Student: The target is a peptidoglycan binding-like domain-containing protein from Streptomyces: MASFNLRSPHAIQEALKVLGFDPGPSDGIVGPKTRNAVKAYQGSKNLTADGIVGPITRKALAEDLRALGHDVTE

The starting nanobody, numbered sequentially, is: QVQLQESGGGLVQAGGSLRLSCVASGRTSGLITIVWFRQAPGKERKFVAAIASTNAIYAESVKGRFTISRDNAKNTVHLQMNSLKPEDTAVYYCHSYDLSRGRDYWGKGTQVTVSS

The two are predicted to dock like this:
């Protein structure tokens, strides 16, 4: 059971790992691996792949995680 | 110890179908979500589809052509791939991230080759 606060960089890193992307360590630090994982995720959803988790990307992550049975706050 | 094992890959002509299987063994209780990825030679690994209980999500490039499902055995996940195209050629991997242990597990992959 997991609950994700998608305002938290650590939770975004954990969310990306659940979805099979590699953000590097879940340390809350947005480095190159985390930005690249966000770009890869955005590409899979046909979103602008800018590596930035803005409102549109956060909503997409939330929808996917909820579809997979997780609790999510945005 | 957890092991993920893919099977069902092979050579198929464009327009054809293949069904991949991912079998999980060992201490599998923390493996809630199973994800399929694929990697073509010289390319980055790309997300294909994921399934938790019975709910599934898909990359846009495979929607309508691929279906991910769980078998009657709770430890097996399938990827039904229809209307295959040469760009689907890749090694397909199954993956799971155990949130409670902070560990991910990968299978060794199964080759899918789609000829034109």
């Amino acid at each position: 059971m997991a609950s994700f606060n998608l305002r938290s960089p650590h939770a975004i890193q954990e969310a990306l790992k659940v979805l099979g992307f590699d953000p590097g360590p879940s340390d809350g630090i947005v480095g190159p691996k985390t930005r690249n994982a966000v770009k890869a995720y955005q590409g899979s959803k046909n979103l602008t792949a800018d590596g930035i988790v803005g409102p549109i990307t956060r909503k997409a992550l939330a929808e996917d995680l909820r579809a997979l049975g997780h609790d999510v706050t945005e | 110890q957890v092991q993920l094992q893919e099977s069902g890959g092979g050579l198929v002509q464009a327009g054809g179908s293949l069904r991949l299987s991912c079998v999980a063994s060992g201490r599998t209780s923390g493996l809630i979500t199973i994800v399929w990825f694929r990697q073509a030679p010289g390319k980055e690994r790309k997300f294909v589809a994921a399934i938790a209980s019975t709910n599934a999500i898909y990359a846009e490039s495979v929607k309508g052509r691929f279906t991910i499902s769980r078998d009657n055995a709770k430890n097996t996940v399938h990827l039904q791939m229809n209307s295959l195209k040469p760009e689907d050629t890749a090694v397909y991997y199954c993956h799971s991230y155990d949130l409670s242990r902070g560990r991910d597990y990968w299978g060794k992959g199964t080759q899918v080759t789609v000829s034109s």

Tutor: Every structure and binding effect here is computed rather than measured.

Student: The binder's Thr33 in CDR1 touches target Val18, and Ala52 in CDR2 touches target Leu68. If we make T33D/A52G, do we lose predicted affinity?

Tutor: Yes, it falls steeply, so we keep the starting design. No reliable pose emerges. A charge beside greasy Val18 may be costly, but this candidate cannot separate the two replacements.

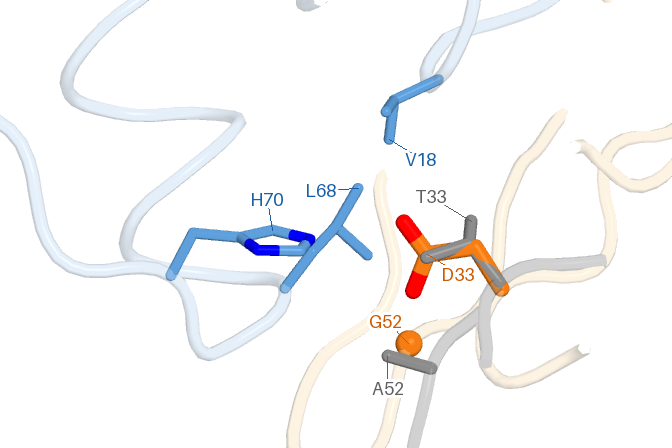
T33D/A52G laid onto the earlier pose near Val18, Leu68 and His70, with old side chains gray, new ones orange and target residues blue. The close-ups each come from a single predicted structure, whose polar contacts are dashed; the text counts only contacts that most of the models share.

Student: Tyr58 in CDR2 grazes target Lys45, while Tyr97 in CDR3 hydrogen-bonds to target Glu14 and rests against Glu14, Lys17 and Val18. Would Y58R/Y97H hurt the modelled grip?

Tutor: Yes, it would weaken it. Arg58 finds no lasting partner. His97 keeps the hydrogen bond but loses the packing on Glu14, though either replacement could be responsible.

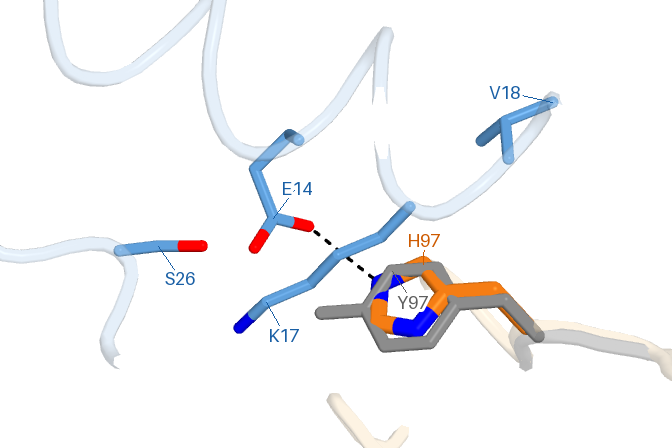
Y97H with target Glu14, Lys17 and Val18.

Student: Asn55 in CDR2 lies against target Ala67 and hydrogen-bonds to its backbone; Asp104 in CDR3 has no stable target contact. Which direction does predicted binding move with N55R/D104S?

Tutor: Sharply upward, and this becomes the working design. Arg55 still lies against Ala67, without the hydrogen bond, and Ser104 makes no stable contact. The contacts don't explain the gain, and neither replacement can claim it alone.

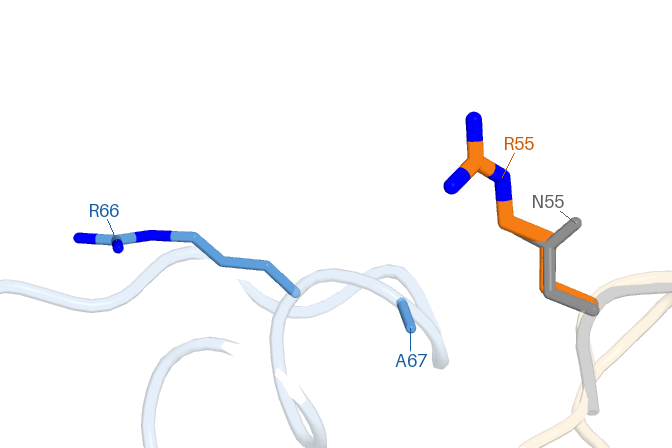
N55R with target Arg66 and Ala67.

Student: Ala52 touches target Leu68, and Tyr97 holds target Glu14, Lys17 and Val18. Does A52S/Y97F hurt predicted binding?

Tutor: Yes, badly. Ser52 adds a hydrogen bond to Leu68's backbone, but Phe97 cannot make one to Glu14. In the framework, Phe37 gains target Leu19, while Phe47 and Glu60 lose contacts around target Ser44 and Lys45, suggesting that the binder shifts.

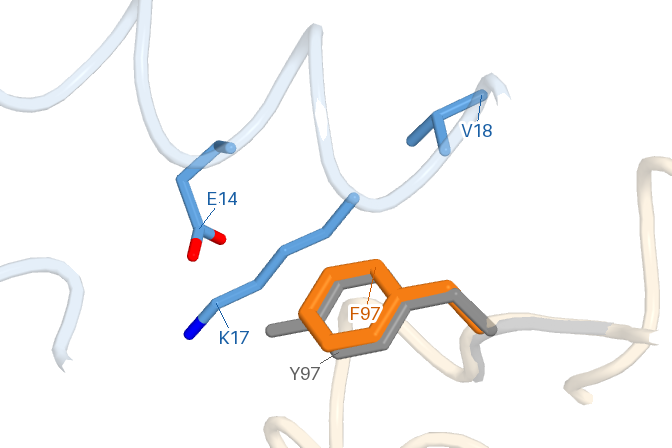
Y97F with target Glu14, Lys17 and Val18.

Student: Judge A52G alone, removing the methyl that touches target Leu68: does computed binding drop?

Tutor: No, it climbs, and Gly52 joins the working design. Glycine hardly touches Leu68, but Thr33 now packs there, and the binder's Ser53 and Arg55 form backbone-to-backbone hydrogen bonds with target Leu68 and Ala67, respectively. Losing the methyl probably lets CDR2 settle closer. It also makes Asp33 the likelier culprit in the first candidate.

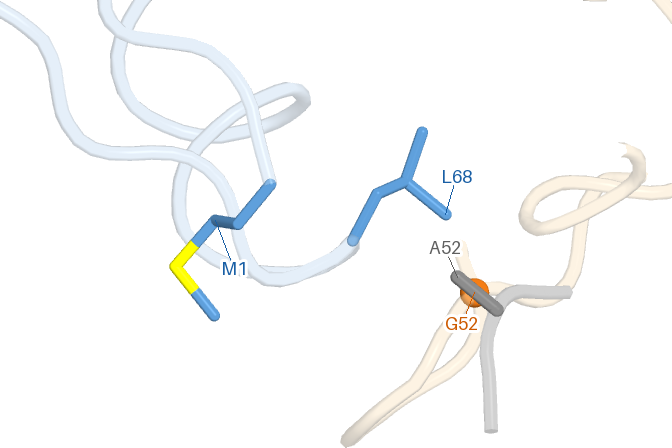
A52G with target Met1 and Leu68.

Student: Tyr97's hydroxyl hydrogen-bonds to target Glu14. If we make Y97F alone, do we lose predicted affinity?

Tutor: Yes, it falls. Phe97 keeps target Lys17 and Val18 but loses Glu14 entirely. Only the hydroxyl differs, so its bond to that carboxylate appears valuable.

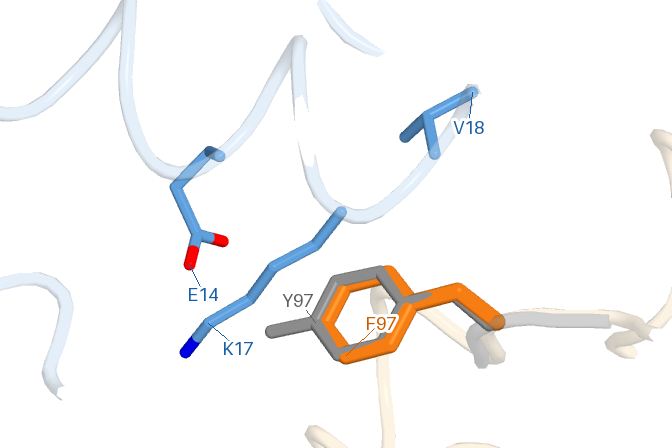
Y97F with target Glu14, Lys17 and Val18.

Student: Gly52 only skims target Leu68. Would G52M hurt the modelled grip?

Tutor: Yes, it would weaken it. Met52 reaches target Met1, Leu68, Gly69 and His70, and Arg55 gains Leu68. However, Thr33 and Ser53 lose their links to Leu68, and Phe47 leaves target Ser44. The bulk probably props the loop away, despite its added contacts.

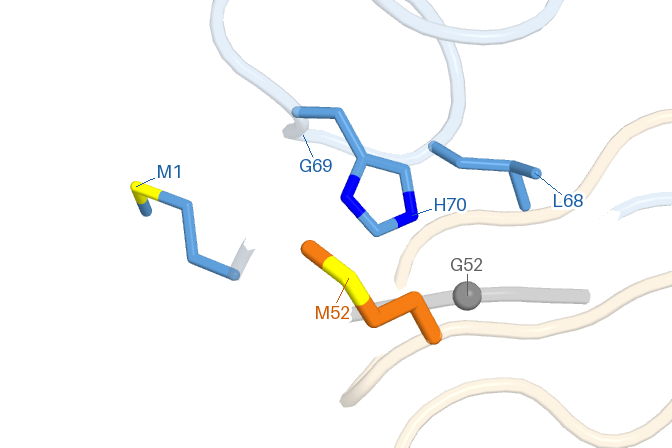
G52M with target Met1, Leu68, Gly69 and His70.

Student: Arg55 rests on target Ala67, and their backbones share a hydrogen bond. Which direction does predicted binding move with R55K?

Tutor: It stays about flat, so we keep Arg55. Lys55 still rests on Ala67, though the backbone bonds from positions 53 and 55 disappear. Either long, positive side chain seems acceptable, and those bonds may not be essential.

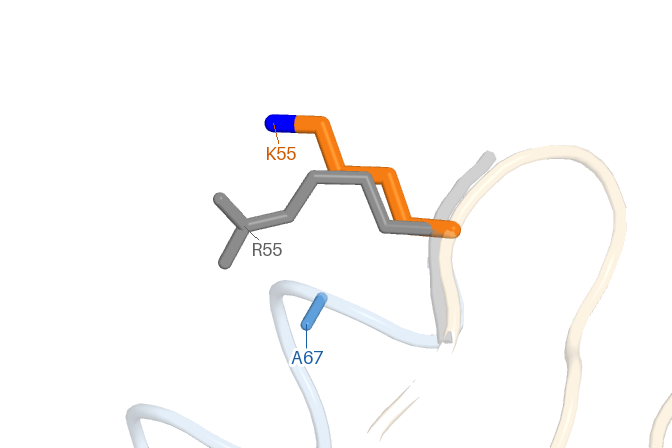
R55K with target Ala67.

Student: Tyr97 holds target Glu14, Lys17 and Val18, and its CDR3 neighbor Leu99 packs against target Phe4, Glu14 and Val18. Does Y97V/L99R hurt predicted binding?

Tutor: Yes, severely. Arg99 keeps Phe4 and Val18 and forms a salt bridge with Glu14, but Val97 only brushes Lys17 and Val18. The charge pair apparently cannot offset what is lost.

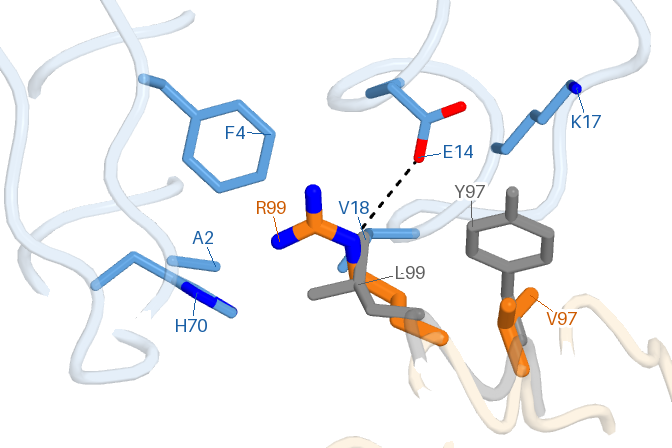
Y97V/L99R with target Phe4, Glu14, Lys17 and Val18.

Student: Judge Y97W/L99F, enlarging the same two residues over target Glu14 and Val18: does computed binding drop?

Tutor: Yes, it drops. Trp97 touches target Lys17 and Val18, Phe99 touches target Ala2, Phe4, Val18 and His70, and Phe37 gains target Leu19. Neither new ring engages Glu14, which may outweigh the extra packing.

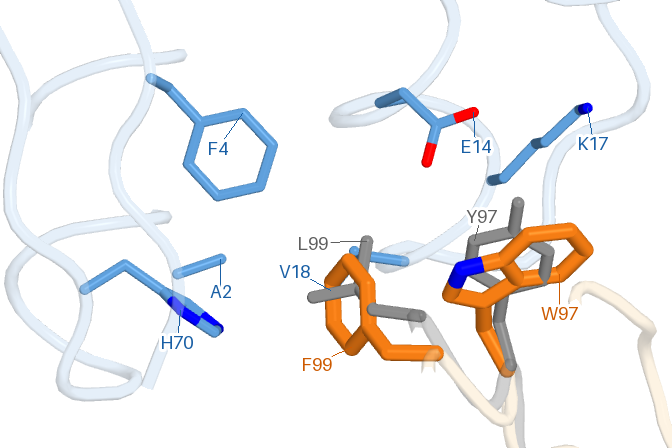
Y97W/L99F with target Ala2, Phe4, Glu14, Lys17, Val18 and His70.

Student: Val35 in CDR1 sits against target Leu19. If we make V35I, do we lose predicted affinity?

Tutor: Yes, a great deal. Ile35 still touches Leu19, but Thr33 loses target Val18, and both Phe47 and Glu60 lose their links to target Ser44. The spot seems so snug that one extra carbon disturbs distant contacts.

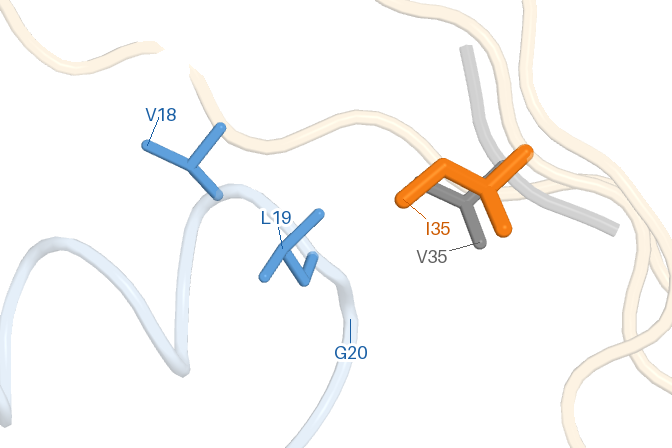
V35I with target Val18, Leu19 and Gly20.

Student: Tyr97 spans target Glu14, Lys17 and Val18. Would Y97V alone hurt the modelled grip?

Tutor: Yes, it would weaken it greatly. Val97 reaches only Lys17, and Leu99 loses Glu14 too. Valine costs more than phenylalanine, suggesting that the ring matters as well as the hydroxyl.

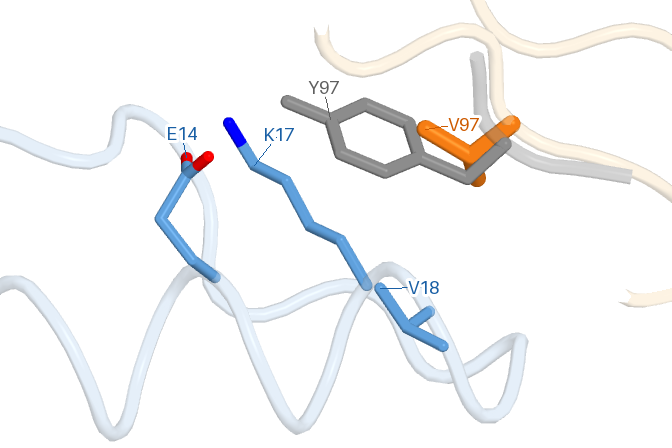
Y97V with target Glu14, Lys17 and Val18.

Student: Leu99 fits against target Phe4, Glu14 and Val18. Which direction does predicted binding move with L99F alone?

Tutor: Downward. Phe99 keeps Phe4 and Val18 and adds target Ala2 and His70, but gives up Glu14. Leucine's smaller, branched shape probably fits this patch better.

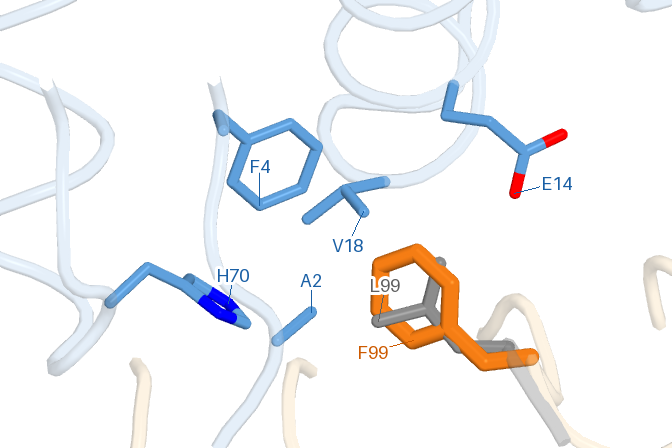
L99F with target Ala2, Phe4, Glu14, Val18 and His70.

Student: Ala50 in CDR2 grazes target Leu68, and His95 in CDR3 lies on target Gly20. Does A50G/H95Q hurt predicted binding?

Tutor: Yes, it does. Gly50 still grazes Leu68, while Gln95 only brushes target Lys17 and Gly20. Tyr58's backbone gains a hydrogen bond to target Lys45, but Thr33 loses target Val18. A flat ring may cover Gly20 better, although Gly50 could share the blame.

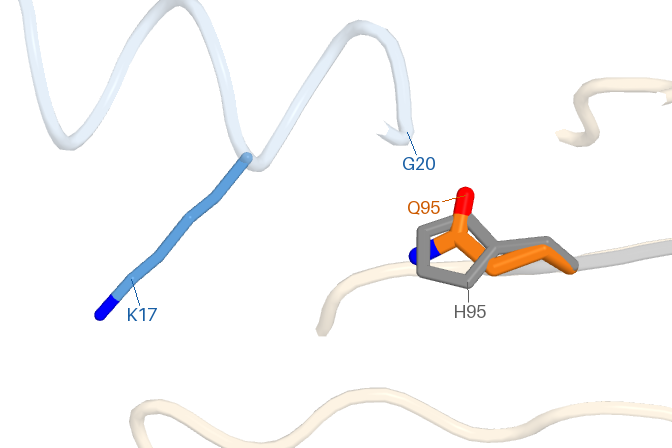
H95Q with target Lys17 and Gly20.

Student: Ser53 bonds backbone to backbone with target Leu68, and Tyr97 bonds to target Glu14. Judge S53H/Y97E: does computed binding drop?

Tutor: Yes, it plunges. His53 loses its bond, Glu97 touches only target Lys17, and Leu99 loses target Phe4 and Glu14. Glu14 plausibly repels the new carboxylate, but His53 may contribute.

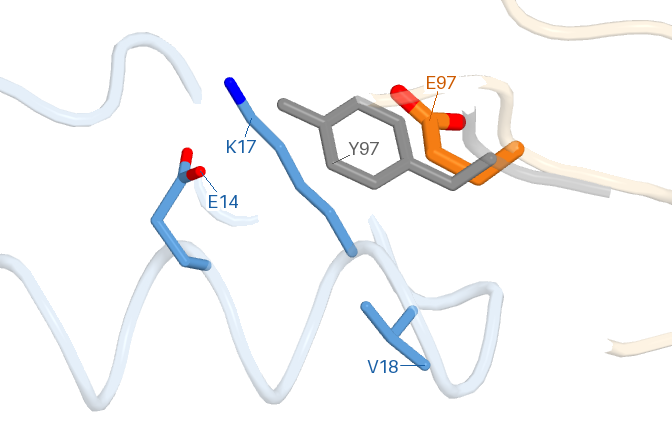
Y97E with target Glu14, Lys17 and Val18.

Student: Ala59 in CDR2 just reaches target Ser44, and Tyr97 leans on target Glu14, Lys17 and Val18. If we make A59E/Y97E, do we lose predicted affinity?

Tutor: Yes, it falls steeply. Glu59 remains marginal, and Glu97 keeps Lys17 and Val18 without Glu14. Thr33 and His95 gain hydrogen bonds to target His70 and Lys17's backbone, respectively, but Phe47 loses target Phe21 and Ser44, and Glu60 loses its Ser44 bond. Glu97, shared with the previous candidate, is the natural suspect.

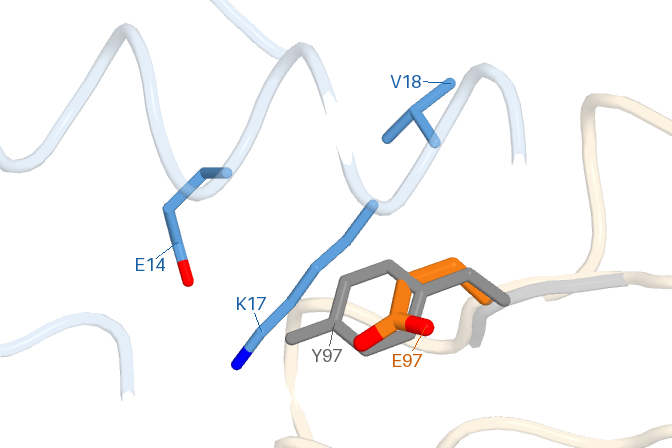
Y97E with target Glu14, Lys17 and Val18.

Student: Ile51 in CDR2 skims target Leu68, and Ser53 bonds to Leu68's backbone. Would I51Y/S53T hurt the modelled grip?

Tutor: No, it should hold about steady, so the working design stays. Tyr51 remains peripheral. The backbones of Thr53 and Thr54 bond to target Ala67, while Arg55 trades that bond for one to target Glu63's backbone and a salt bridge with target Asp64. Thr33 loses target Val18. The gains and losses seem to cancel.

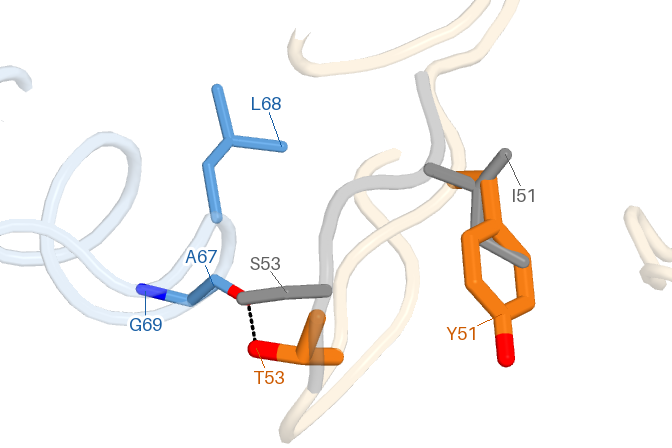
I51Y/S53T with target Ala67, Leu68 and Gly69.

Student: Which design comes out best?

Tutor: The one carrying A52G/N55R/D104S, predicted to bind far better than the start, with a confidently modelled interface: QVQLQESGGGLVQAGGSLRLSCVASGRTSGLITIVWFRQAPGKERKFVAAIGSTRAIYAESVKGRFTISRDNAKNTVHLQMNSLKPEDTAVYYCHSYDLSRGRSYWGKGTQVTVSS

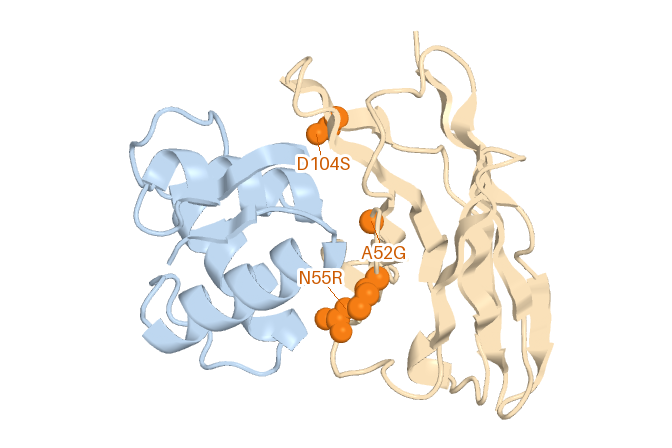
The final complex, with the target pale blue, the binder pale orange and the side chains that differ from the start as orange spheres.

Student: What does this target want from a binder?

Tutor: On the target helix bearing Glu14, Lys17 and Val18, the predictions favor Tyr97, with a ring for packing and a hydroxyl for Glu14, beside a medium-sized hydrophobic Leu99 that reaches target Phe4. They favor compact Val35 against target Leu19 and, less certainly, uncharged Thr33 between target Val18 and Leu68, and His95 over target Gly20.

Near target Ala67 and Leu68, they favor Gly52, which seems to let the CDR2 backbone approach, and arginine or lysine at 55, though the gain from Arg55 is inseparable from Ser104. The binder's Phe37, Phe47 and Glu60 cover target Gly20, Phe21 and Ser44 to Asn46, and Ile57 covers target Asp64 and Leu68; their preferences remain untested.

The predictions argue against extra bulk at 35, 52 or 99, against losing Tyr97's ring or hydroxyl, and probably against acidic residues at 33 or 97. Here they reward a close fit over additional contacts.